User: The target is a phage head-tail connector protein from Bacillota.

Target sequence: MLEDIKILLGIRDDKEDNILRIYIRKAITAIRYYLNNDKFTDEYIKDNFQDAIIELVSTAYRNKDNKNIKAYTEGKQSITYKDNTNFTITEDVANLLPMPYGRFF

Starting minibinder sequence: SNNDDREMDISVLFSRKKLEESMRKVKELAEKHGLSYKAGDHIIVIRAKGKDAEKIKEELKEIKKELGVPIGIVESPAEEN

Modelled complex:
Amino acid sequence: MLEDIKILLGIRDDKEDNILRIYIRKAITAIRYYLNNDKFTDEYIKDNFQDAIIELVSTAYRNKDNKNIKAYTEGKQSITYKDNTNFTITEDVANLLPMPYGRFF
Amino acid sequence: SNNDDREMDISVLFSRKKLEESMRKVKELAEKHGLSYKAGDHIIVIRAKGKDAEKIKEELKEIKKELGVPIGIVESPAEEN
Repeated sequence: MLEDIKILLGIRDDKEDNILRIYIRKAITAIRYYLNNDKFTDEYIKDNFQDAIIELVSTAYRNKDNKNIKAYTEGKQSITYKDNTNFTITEDVANLLPMPYGRFF
Repeated sequence: SNNDDREMDISVLFSRKKLEESMRKVKELAEKHGLSYKAGDHIIVIRAKGKDAEKIKEELKEIKKELGVPIGIVESPAEEN
């Protein structure tokens, strides 16, 4: 998984491997909490919901670097983007996951 | 009951993506194999004997792949009550 994330982000060295491993763990934890289902262990999530993990890690990585913040020169919005949205199951991320446990009629 | 033929529950948790189509295909799969199932709002539990469970999970993975949907597929022993 780490290597796939590095390929997606265009990272060719190992300088950020430690922070990316931390981001992966945080993403898995956020997904597990969202799903709230004992059948979805951390290992299951890691193996089966990689697209959601990649999206969460990619968002956090881009926010860390602030490389997409040229639009913030128009105002104060850049300050409100940072860190407050990292590892949050947004609608875009939720669409990459099953819904939290179902109900029977 | 015999452990060789122990019944398993295969739980399918559905995503918002193509929910109705995904549930329909999973129901059709269970019906084609003559398996009992219980359907909720975005979950289906298929009851199958352990010898058939791998085949059913493989077919469920094919549905997941065909539809491009992030469904969850989990197996557990069937409840004994």

Expert: All structures and binding outcomes here are computational estimates, and none has been measured.

User: What happens in the first round, with L19->W and K38->Q in the binder?

Expert: L19->W with K38->Q is predicted to destabilize the complex severely. L19, in the binder's first helix, rests against target M99, and K38, in its second strand, lies along target F104. The edited binder has no reliable modelled pose, so there are no new contacts to compare, and either edit could be responsible.

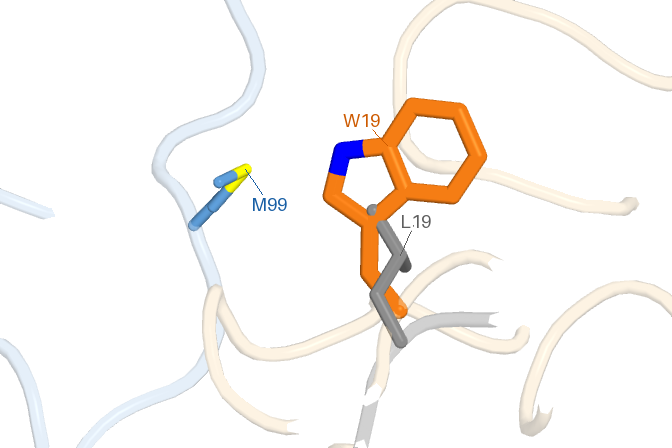
L19->W near target M99, with the old side chain in gray, the new one in orange and the target in blue. Only one of the repeated predictions is pictured each time, with dashes for its possible hydrogen bonds; only those that persist from model to model count as bonds in the text.

User: What about S11->E and L13->Q in the first strand?

Expert: The calculation favors S11->E with L13->Q, and both enter the running best. S11 has no stable partner, whereas E11 forms a salt bridge with target K39. Q13 keeps the leucine's contacts with target F40 and Y101, adds P98, and hydrogen bonds to N37 and the backbone of L35 and M99. An amide seems to suit this site, where polar groups sit among hydrophobic side chains, though the edits share the credit.

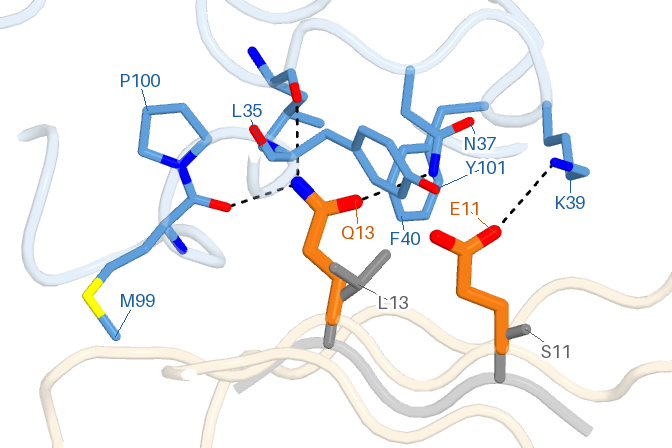
S11->E and L13->Q with target L35, N37, K39, F40, M99 and Y101.

User: And F14->Y with G40->S, both in binder loops?

Expert: F14->Y with G40->S is predicted to be deleterious. Y14 retains the backbone hydrogen bond that F14 makes to target M99, while S40 loses the glycine's faint contact with target F104 and F105. The loop may need glycine's flexibility, but these small differences do not settle the cause.

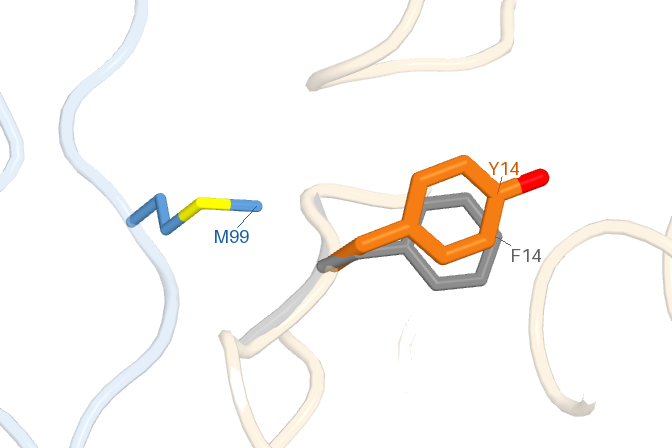
F14->Y beside target M99.

User: How does Y37->V in the second strand fare?

Expert: Y37->V is predicted to be neutral and is not kept. Neither side chain engages the target consistently, which probably explains the indifference.

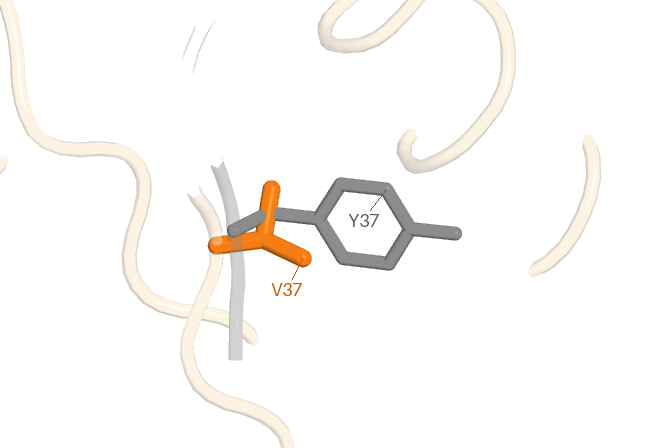
Y37->V, with no target residue close enough to be drawn.

User: What do A39->L and K61->E do?

Expert: Together, A39->L and K61->E are predicted to stabilize the complex, and they join the running best. In the second strand, A39 only grazes target F105, but L39 makes a backbone-to-backbone hydrogen bond with it, perhaps because leucine settles the strand into place. Position 61, in the binder's second helix, has no steady contact either way, although nearby K64 gains a hydrogen bond to target N48. Either edit may contribute.

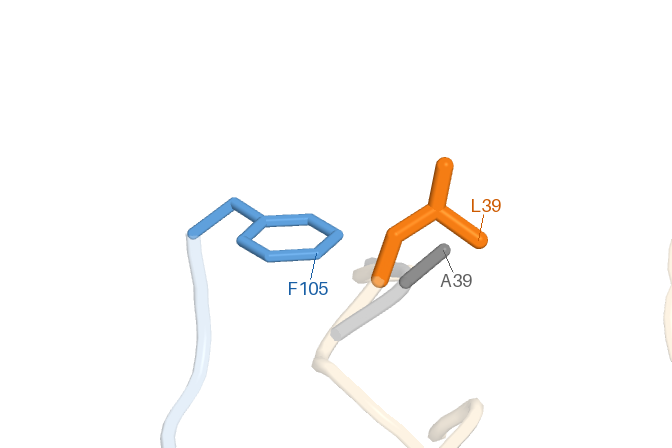
A39->L next to target F105.

User: What is the effect of R16->L?

Expert: R16->L is disfavored by the calculation. Both versions of this binder loop residue touch target M99, but binder K38 loses its contact with target F104. A polar side chain may suit position 16 better, though its own contacts do not show why.

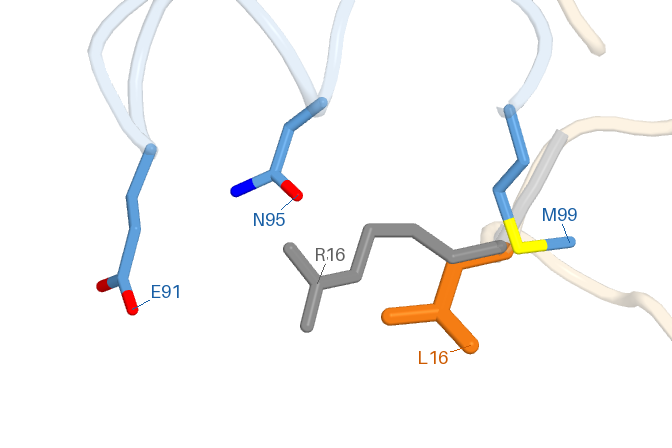
R16->L near target E91, N95 and M99.

User: Suppose the next round makes E11->S and Q13->L?

Expert: E11->S with Q13->L, a return to the starting residues, is predicted to be deleterious. S11 gives up the salt bridge to target K39 and a hydrogen bond to N37. L13 still meets target F40 and Y101 but loses P98 and the glutamine's hydrogen bonds. Hydrophobic contact alone appears to be a poor substitute.

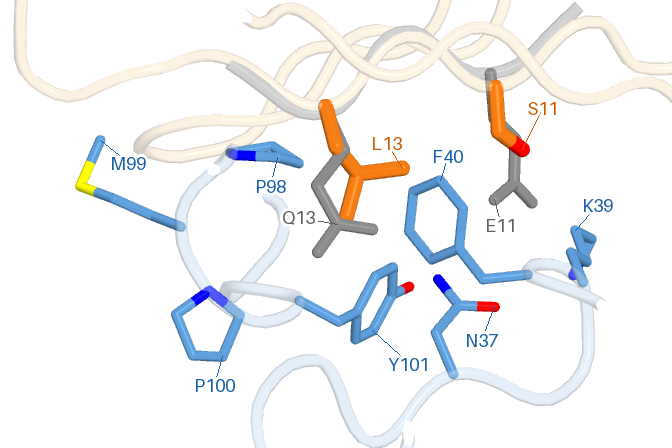
E11->S and Q13->L with target N37, K39, F40, P98, M99 and Y101.

User: How about Q13->R and I73->R?

Expert: The calculation strongly disfavors Q13->R with I73->R, and finds no dependable pose. In the running best, Q13 is hydrogen bonded among target L35, N37 and M99, while the backbone of I73, in the binder's fourth strand, bonds to target Y44. A long, charged arginine might fit poorly at either site.

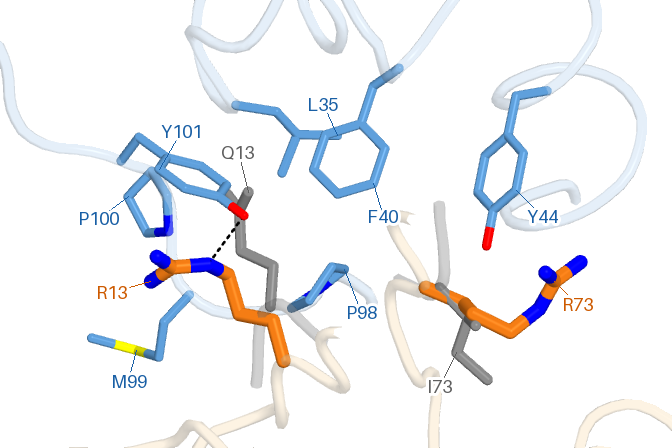
Q13->R and I73->R with target L35, F40, Y44, M99 and Y101.

User: And L39->V with P70->A?

Expert: L39->V with P70->A is predicted to destabilize the complex. V39 loses the backbone bond to target F105 and merely brushes it. In a binder loop, P70 sits against target L96 and L97, whereas A70 meets F49 and L97. Binder K38 also loses target F104. A looser hold on the target's C-terminus is a plausible cause, but the proline may matter too.

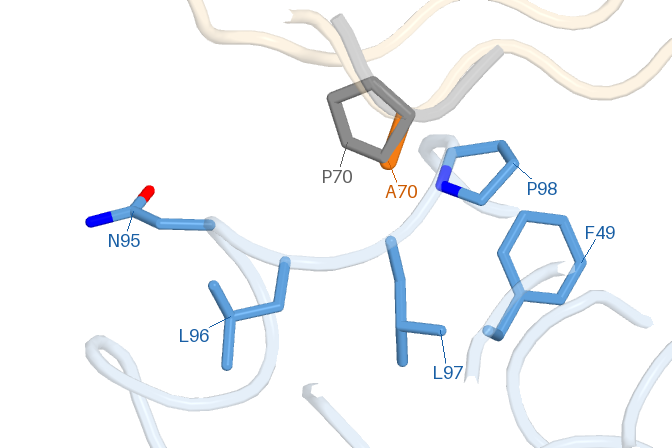
P70->A near target F49, L96 and L97.

User: What does K38->A do alone?

Expert: K38->A is predicted to be deleterious. The lysine lies against target F104, and alanine makes no lasting contact. Lysine's long hydrocarbon stem can cover an aromatic ring, so the likely cost is lost packing.

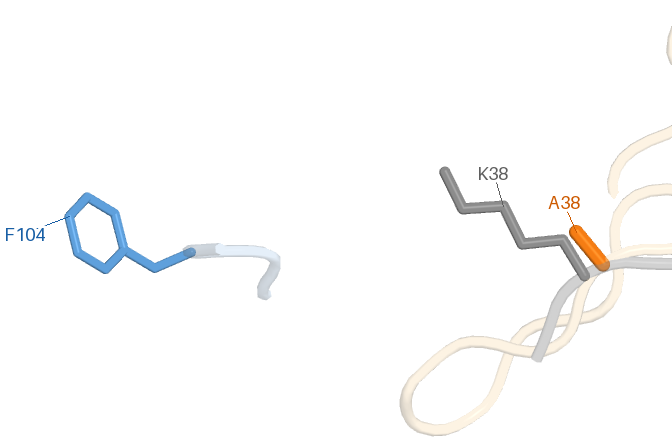
K38->A beside target F104.

User: What comes of I71->Q and V74->E?

Expert: I71->Q with V74->E is strongly disfavored by the calculation. Binder loop position 71 only skims target Y44, F49 and P98 before and after. In the fourth strand, V74 contacts target K39, F40 and Y44, while E74 loses Y44 and forms no salt bridge with K39. An unpaired charge beside aromatic rings could be costly, although the two edits are not separated.

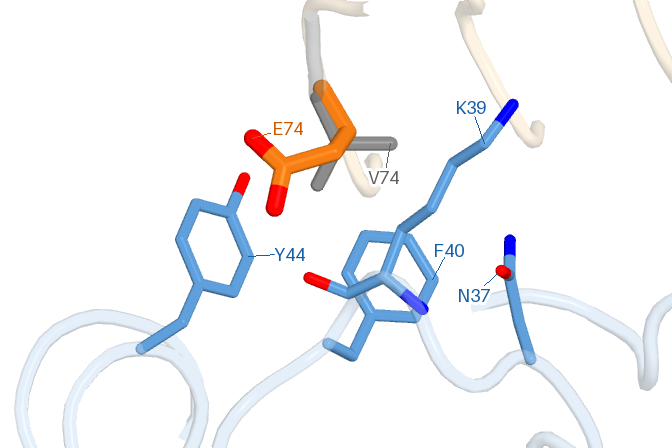
V74->E with target N37, K39, F40 and Y44.

User: How does H42->N turn out?

Expert: H42->N is predicted to be beneficial and becomes part of the running best. In this binder loop, histidine simply leans on target M99. Asparagine keeps that contact and hydrogen bonds to the target backbone at M99, P100 and G102. Neighboring binder D41 also gains contact with target G102 and a hydrogen bond to the R103 backbone. The compact amide seems well matched to the loop's exposed peptide groups.

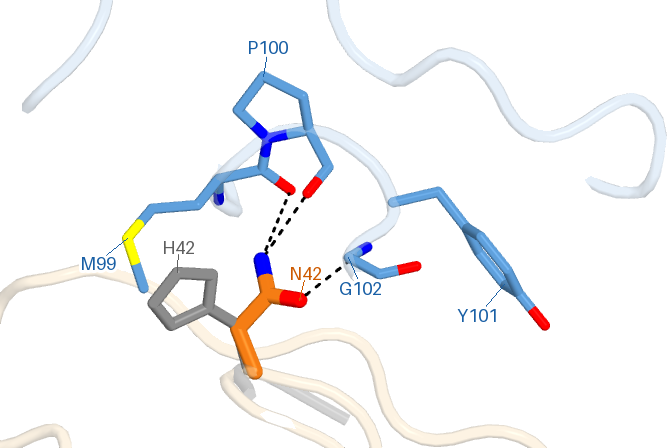
H42->N alongside target M99, P100, Y101 and G102.

User: What about R16->N and I71->A?

Expert: R16->N with I71->A is predicted to be neutral, so the running best stands. N16 still touches target M99, and A71, like the isoleucine, only grazes target Y44, F49 and P98. Neither arginine's charge nor isoleucine's bulk appears essential.

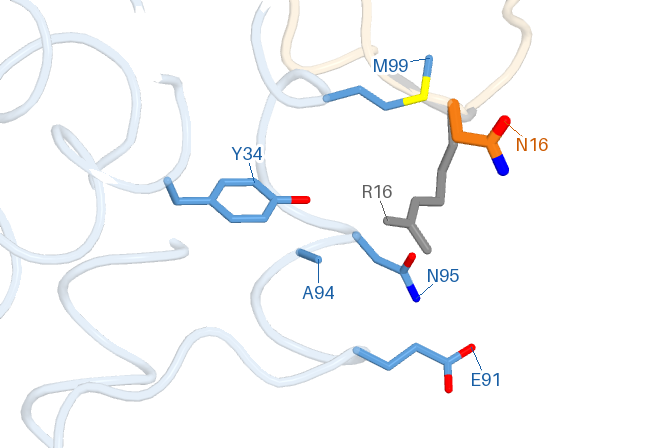
R16->N near target Y34, E91, N95 and M99.

User: And Q13->L by itself?

Expert: Q13->L is predicted to destabilize the complex sharply. Leucine stays against target F40 and Y101 but loses P98 and the hydrogen bonds to L35, N37 and M99. The binder's E11 and N42 also lose their bonds to target N37 and M99, respectively. This round isolates the glutamine, and suggests that its amide anchors the surrounding polar network.

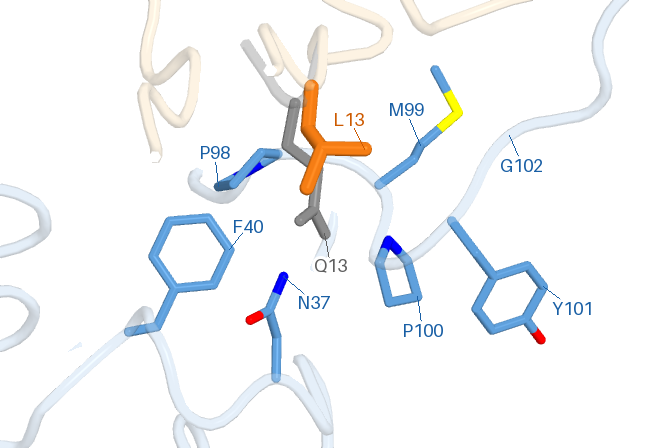
Q13->L with target N37, F40, P98, M99 and Y101.

User: What happens with R16->Q and N42->Y?

Expert: The calculation heavily disfavors R16->Q with N42->Y. Both new residues still touch target M99, but Y42 makes none of the asparagine's hydrogen bonds to the target backbone. Binder L19, L39 and D41 also lose packing against target M99, F105 and G102, respectively. Since position 16 appears to tolerate an amide, the bulky tyrosine is the likelier cause.

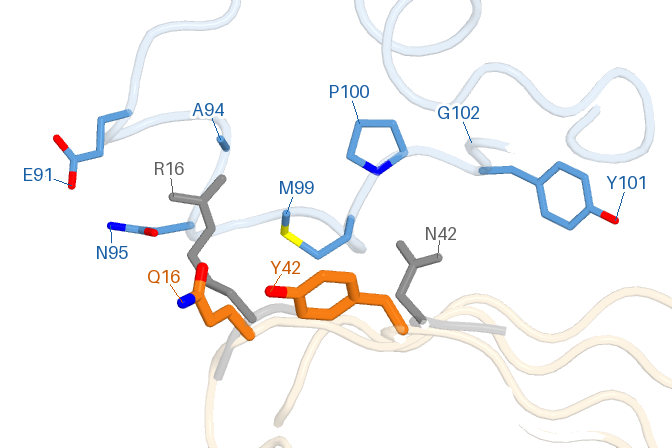
R16->Q and N42->Y with target E91, N95, M99, P100 and G102.

User: How do V45->A and I73->V fare?

Expert: V45->A with I73->V is predicted to be neutral and is not carried forward. A45, in the third strand, still reaches target F104, and V73 preserves the backbone bond to target Y44. Gains elsewhere, including a hydrogen bond from binder S76 to target K39, may offset losses such as binder E11's bond to target N37.

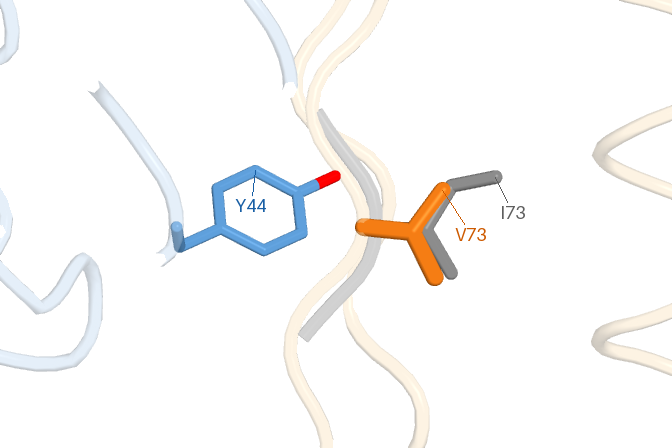
I73->V beside target Y44.

User: Which design is best overall?

Expert: It is the one carrying S11->E, L13->Q, A39->L, H42->N and K61->E. It has a confidently modelled interface and is predicted to bind far better than the start.

Final sequence: SNNDDREMDIEVQFSRKKLEESMRKVKELAEKHGLSYKLGDNIIVIRAKGKDAEKIKEELEEIKKELGVPIGIVESPAEEN

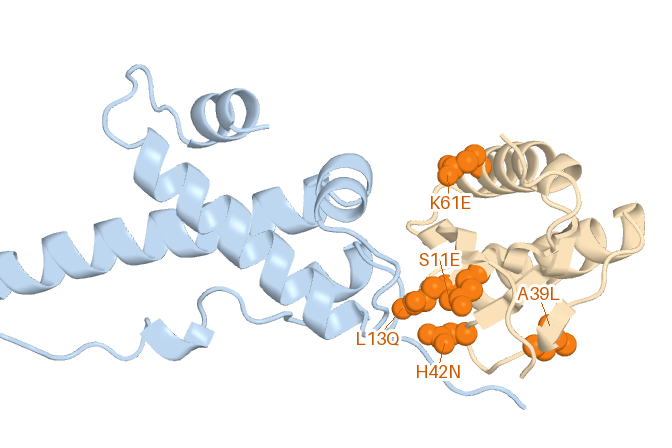
The final complex, with the target in pale blue, the binder in pale orange and side chains that differ from the start as orange spheres.

User: What does this target want from a binder?

Expert: The predictions favor a binder that follows the target's C-terminal stretch, from P98 to F105, and satisfies its backbone. The clearest preferences are for amides: glutamine at binder position 13, bridging target L35, N37 and M99, and asparagine at 42, bonding to M99, P100 and G102. They also favor a long side chain such as lysine at 38, against target F104.

With less certainty, because the edits come in pairs, they favor glutamate at binder position 11 opposite target K39, leucine at 39 beside target F105, proline at 70 against target L96 and L97, and a small hydrophobic residue at 74 by target F40 and Y44. Binder position 37 accepts valine, and 45, 71 and 73 appear to tolerate smaller nonpolar side chains.

The calculations argue against leucine at binder positions 13 or 16, an aromatic ring at 42 and alanine at 38. Tryptophan at 19, arginine at 13 or 73, and glutamate at 74 also deserve caution, since each belongs to a strongly disfavored pair.